# A nanobody against an Ntr-type phosphotransferase IIA domain

The surface this nanobody covers combines a helical face, a short stretch of strand and neighbouring loops, with nonpolar patches set among charged side chains. It belongs to the phosphotransferase system mannitol/fructose-specific IIA domain (Ntr-type) from Burkholderiales.

Target sequence: MNRVASILSPERIRIDLAVSAKNQVFDDAARLFVPNDGMEPTRVVASLAARESLGSTGLGQGVAIPHARVKGLRQAIAAFIRLCPPISFDAPDGKPVSEMLIVLVPEQATEDHLQMLAEAAEMFNDRRFRDHLRDQNDAAGVYRAFADWPMIAA

Starting nanobody (VHH, 121 residues): QWQLVESGGGLVQAGGSLRLSCTASGFTVILILIGWYRQTAGNEREWVAFIDSRGNADYADSVEGRFTISRDNAKNTVYLQMNSLKPEDTAVYYCAALDLDLEDVDFTNYWGQGTPVTVSS

Predicted starting complex, target first:
């Protein structure tokens, strides 16, 4: 199991979300994390917004990896959101974003957390992965797409 | 502490070819994604091509089949071979990279200065 799949689960996958701006996406993303112990929704939103204010976490090609350090978080955790329709995200290619992996890491972040972001970025740069992901119509299918992505041994 | 330096731009007639280079220099040069955007006056930057750390390439539909991106890790250089150039390829071409920030567990987009390409009809 790759690093990204180890911090994602089907209950944190939302498909066909309709919002119009980044802050609304972060509000909905925070709700996906709330069932986990100790997560304050307002802290999650504030942390994501603070990181995004330093520069867009869009990668281009309709995908983004919003991420932040969250005080009080004990383990890295991720959520996935597909938007319908896509929204403006200030991505490098000027295209709107429809799919995002939101990654929260502990305040005392480690090299393993960096490798999780690296893996997510390489997944989203892979056109075959993006196309396969977009063909999935439910949370279980989306989760399997992430879990099946091969980890390449160095 | 590191920078991206583009070269190889210029004037070329339609149907011609150019090869752009982008050299990364600095402490750490293992980049996750590196590639090219282009921009015409008054427009937003348009993605052209990226190549990842494993050598996998992806292209915008408008250039697929005509442009080829490659990397030479020994020289920390990425190339964009542009063939069958059209007047609509006229733009300033920017090298761009996504690099990981080990200290903050973050990633950062870096940009070169741009190299102009003009394709005359």

Numbering is sequential along each chain and follows no antibody scheme. CDR3 reaches from target Arg51, His67 and Arg69 to the helix bearing target Leu114. CDR1 and CDR2 continue along that helix at target Ala118, Glu122 and Asn125, while the framework meets the loops and target Arg127.

Each step ranks a variant against the working design, the best so far. Residues belong to the binder unless marked as the target's. However plausible they look, all structures and binding effects here are computed, not measured.

## The edge near target Asn125 and Arg127

Step 1 is D58S, in CDR2, and predicted recognition of the target is poorer. Asp58 forms salt bridges with target Arg127 and Arg130, which a neutral serine cannot replace. That loss may matter here, but the variant has no reliable pose to inspect.

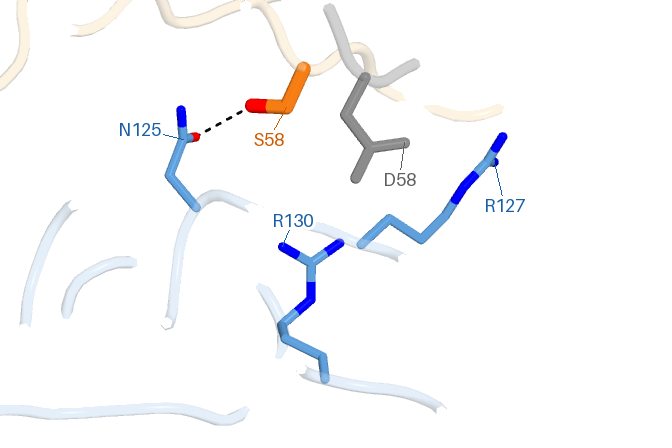
D58S near target Asn125, Arg127 and Arg130, with the old side chain gray, the new one orange and target residues blue. Each close-up shows one of several predicted models, with close polar atoms joined by dashes; some don't hold up in repeat predictions, and the text doesn't count them.

Step 2 pairs L33N with F50M and is predicted to leave the binder less able to bind. Leu33 in CDR1 rests against target Asn125, which Phe50 in CDR2 only grazes. Lost nonpolar packing is a possible cause, but the variant's placement is uncertain and neither mutation can be blamed alone.

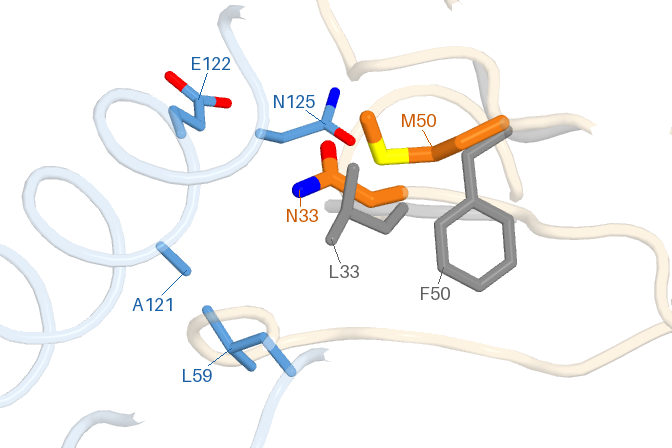
L33N and F50M, overlaid on the earlier pose, with target Leu59, Ala121, Glu122 and Asn125.

## The two ends of the helical face

Step 3 is L102R, in CDR3, which according to the model likely enhances binding. Leu102 lies against target Leu114. Arginine keeps that contact and adds a salt bridge to target Glu111, so its long, charge-tipped chain seems suited to this pair of neighbours. Although Phe107 loses contact with target Thr57, L102R enters the working design.

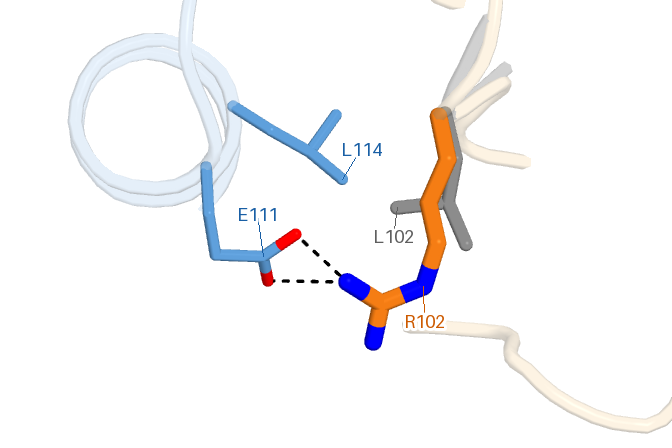
L102R beside target Glu111 and Leu114.

Step 4 applies D58S with Arg102 present, and it is expected to improve binding greatly. Ser58 gives up the salt bridges to target Arg127 and Arg130, instead packing against target Asn125 and hydrogen bonding to its backbone. Phe107 trades target Leu59 for target Ala121. D58S is carried forward. The contacts do not explain the reversal from step 1, but it shows that a mutation's ranking can depend on the rest of the sequence.

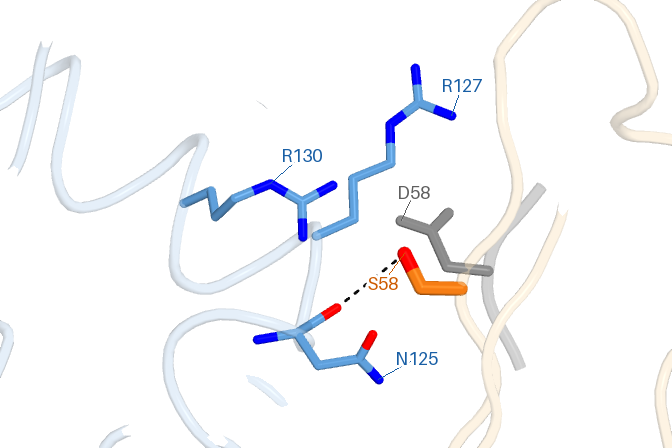
D58S with target Asn125, Arg127 and Arg130.

## Nonpolar packing by CDR1 and CDR3

Step 5 combines I32V and F107L, and modelled recognition is far poorer. Ile32 sits on target Ala118, while Phe107 lies among target Ile65, His67, Leu117 and Ala121. Both replacements are smaller and may leave gaps, though no dependable pose emerges and this step cannot separate their effects.

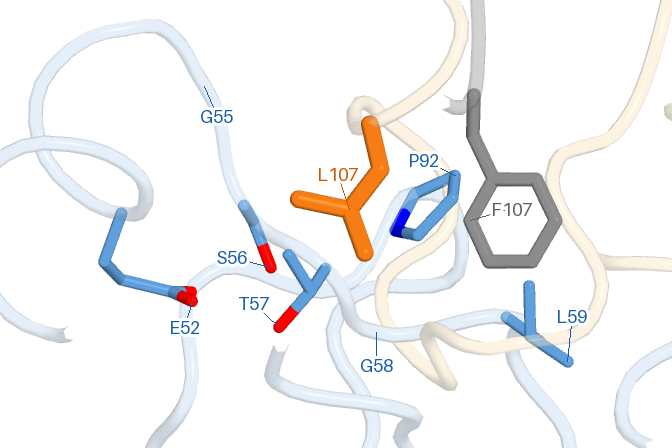
F107L, overlaid on the earlier pose, with target Glu52, Gly55 through Leu59, and Pro92.

Step 6, D101Y, is predicted to leave the binder much less able to bind. Asp101 only brushes target Leu114, and the tyrosine variant cannot be placed with confidence. So slight a contact does not explain the result; an effect on CDR3's shape is one possibility.

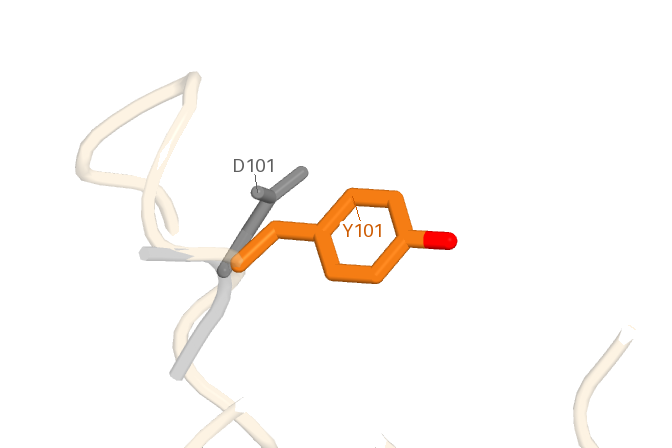
D101Y, with no target residue close enough to draw.

Step 7 is L100W, which the model says likely diminishes binding sharply. Leu100 meets target Leu114 in a simple aliphatic contact. Tryptophan's broad, rigid ring may be too large for that space, although there is no trustworthy pose to confirm it.

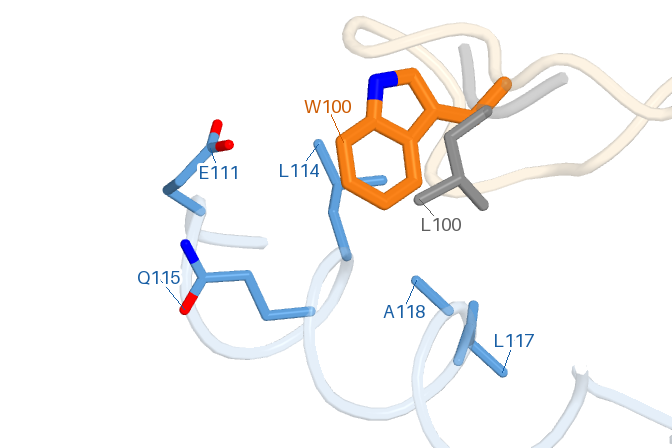
L100W with target Glu111, Leu114, Gln115, Leu117 and Ala118.

## Around target Ala118, Glu122 and Asn125

Step 8, D52S in CDR2, is expected to leave binding about as it is. Asp52 holds a negative charge near target Glu122. Serine replaces this with a hydrogen bond and packing, and Arg54 also gains packing on that glutamate. The tidier-looking contacts bring no clear advantage, so Asp52 stays.

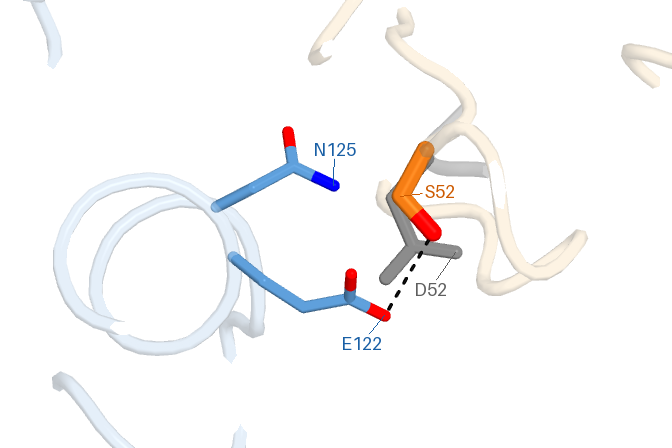
D52S beside target Glu122 and Asn125.

Step 9 is I32Q, and computed recognition is poorer. Glutamine retains the contact with target Ala118 and reaches target Glu122 with packing and a hydrogen bond, while Leu33 gains target Ala121. The cost of putting a polar amide in a nonpolar spot may outweigh these additions.

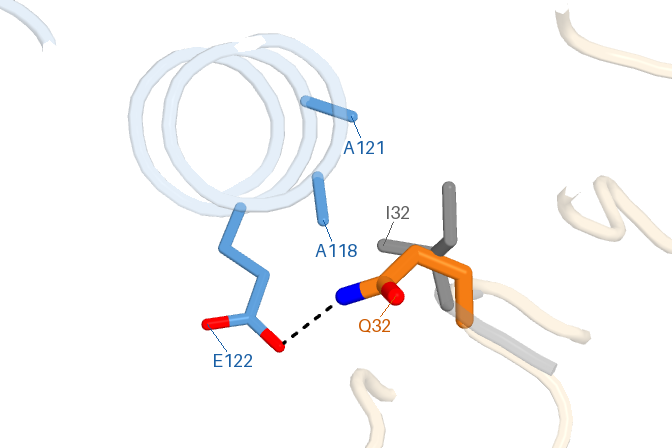
I32Q with target Ala118, Ala121 and Glu122.

Step 10, I32N, is predicted to leave the binder far less able to bind. No convincing pose remains to compare with isoleucine's packing on target Ala118. Asparagine is polar like glutamine but shorter, so it may lack the reach to compensate at target Glu122.

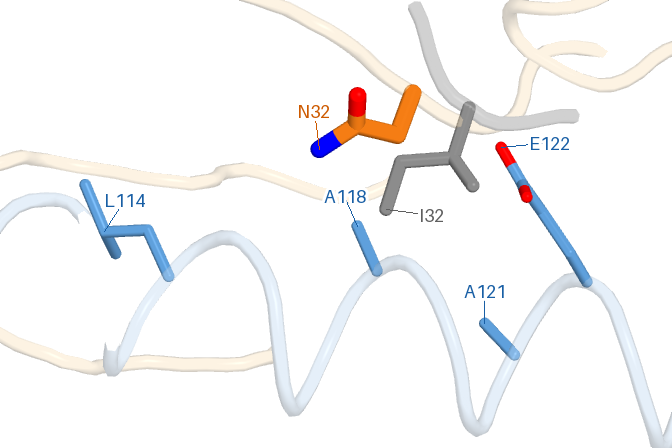
I32N with target Leu114, Ala118, Ala121 and Glu122.

Step 11 is S58K, and by the model's account it likely diminishes binding severely. Ser58 fits closely against target Asn125 and bonds to its backbone. The variant's placement is unresolved, but lysine would plausibly crowd this site and bring positive charge toward target Arg127 and Arg130.

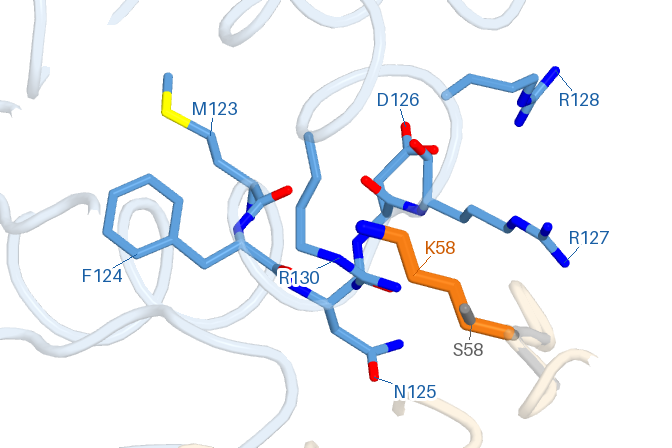
S58K, overlaid on the earlier pose, with target Met123 through Arg128 and Arg130.

Step 12, R54N with N56S, is expected to weaken binding greatly. Arg54 forms a salt bridge with target Glu122 and leans on target Trp149, whereas Asn54 hardly reaches the glutamate. Position 56 just skims target Asn125 in both versions. The lost arginine contacts offer an explanation, but neither mutation is tested alone.

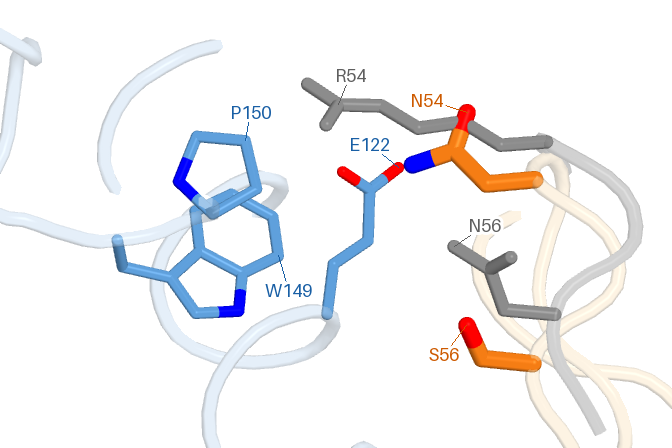
R54N and N56S with target Glu122, Trp149 and Pro150.

Step 13 is F50Q, and predicted recognition is much poorer. Glutamine turns a marginal contact with target Asn125 into a hydrogen bond, and Ser58 trades packing on that residue for another hydrogen bond. Arg54 and Leu98 gain packing on target Glu122 and Leu59, respectively. These changes do not account for the drop; perhaps the aromatic ring supports the binder's own structure.

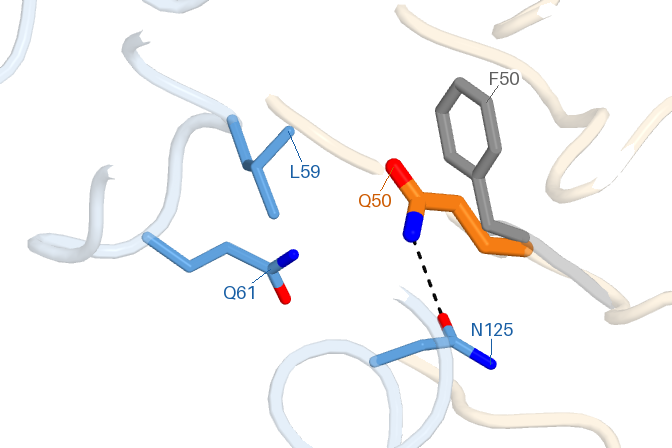
F50Q with target Leu59, Gln61 and Asn125.

Step 14, S53N, is modelled as leaving the binder much less able to bind. Ser53 hydrogen bonds to target Glu122, but asparagine makes only glancing contact. An amide can also donate hydrogen bonds, so the difficulty is probably its geometry.

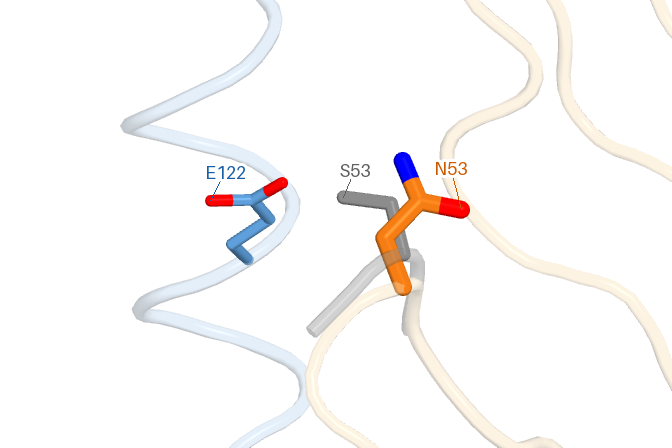
S53N beside target Glu122.

## The strand at target Arg69 and nearby helices

Step 15 is D104E, in CDR3, which the model suggests likely enhances binding. Both acids form a salt bridge with target Arg69, and glutamate's extra methylene may allow a more comfortable fit. Val105 gains packing on target Arg69 and loses target His113, while Ser58 loses packing on target Asn125. D104E joins L102R and D58S in the working design.

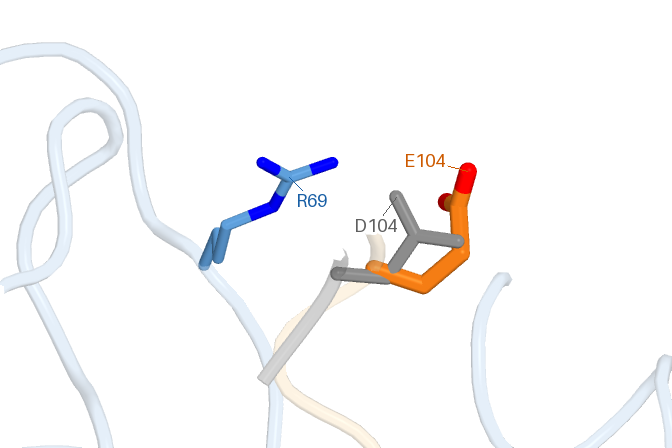
D104E beside target Arg69.

Step 16, I32V alone, is expected to weaken binding greatly. Valine is one carbon smaller than the isoleucine covering target Ala118, and the variant has no well-defined pose. Taken with the glutamine and asparagine variants, this suggests that the site needs both reach and nonpolar character. I32V may thus be enough to explain step 5, leaving the effect of F107L unknown.

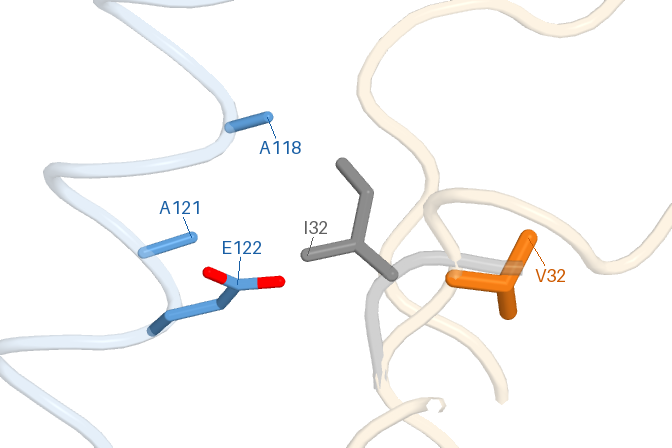
I32V, overlaid on the earlier pose, with target Ala118, Ala121 and Glu122.

Step 17 combines S53R and D106Q, and predicted recognition is better. Arg53 replaces serine's hydrogen bond to target Glu122 with a salt bridge. Gln106 still packs against target Arg51, but loses aspartate's salt bridge to it and the hydrogen bond to target His67. Meanwhile, Phe107 gains a backbone hydrogen bond to target His67, and Leu100 reaches target Leu117. The benefit could come from the new charge pair, the adjusted CDR3 or both, and the two mutations are kept together.

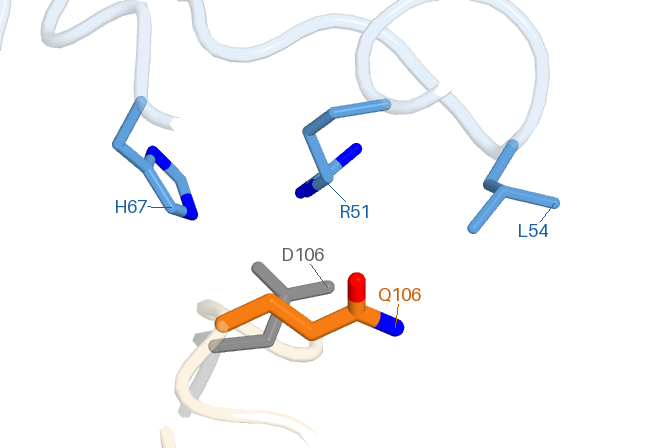
D106Q with target Arg51, Leu54 and His67.

## The whole interface

The best design overall carries S53R, D58S, L102R, D104E and D106Q. It ranks far above the start, and its interface is predicted with confidence.

Final sequence: QWQLVESGGGLVQAGGSLRLSCTASGFTVILILIGWYRQTAGNEREWVAFIDRRGNASYADSVEGRFTISRDNAKNTVYLQMNSLKPEDTAVYYCAALDLDREEVQFTNYWGQGTPVTVSS

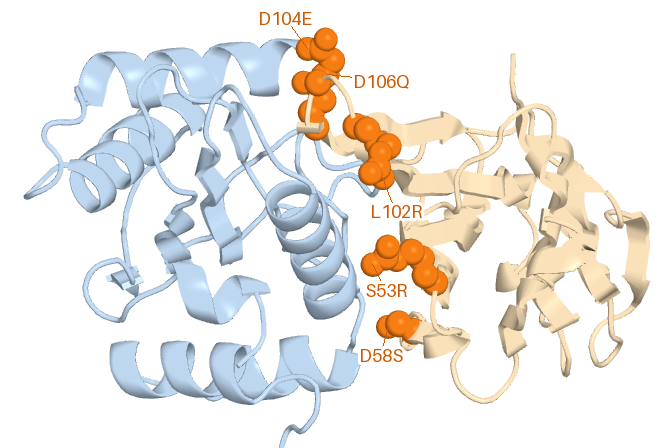
The final complex, with the target pale blue, the binder pale orange and side chains that differ from the start as orange spheres.

The predictions favor a closely fitted nonpolar centre: Ile32 on target Ala118, Leu100 on target Leu114 and Leu117, and Phe107 among target Ile65, His67, Leu117 and Ala121. Around it they favor complementary charges, with Arg102 facing target Glu111, Arg53 and Arg54 facing target Glu122, and Glu104 facing target Arg69. Support for Arg53 and neutral Gln106 applies only to the pair. Once Arg102 is present, a small hydrogen-bonding serine at position 58 suits the backbone of target Asn125.

The predictions argue against smaller or polar residues at binder position 32, tryptophan at 100, lysine at 58 and asparagine at 53. They also favor keeping Phe50 and Asp101 despite their scant contact with the target, and caution against accepting a mutation merely because it adds a hydrogen bond.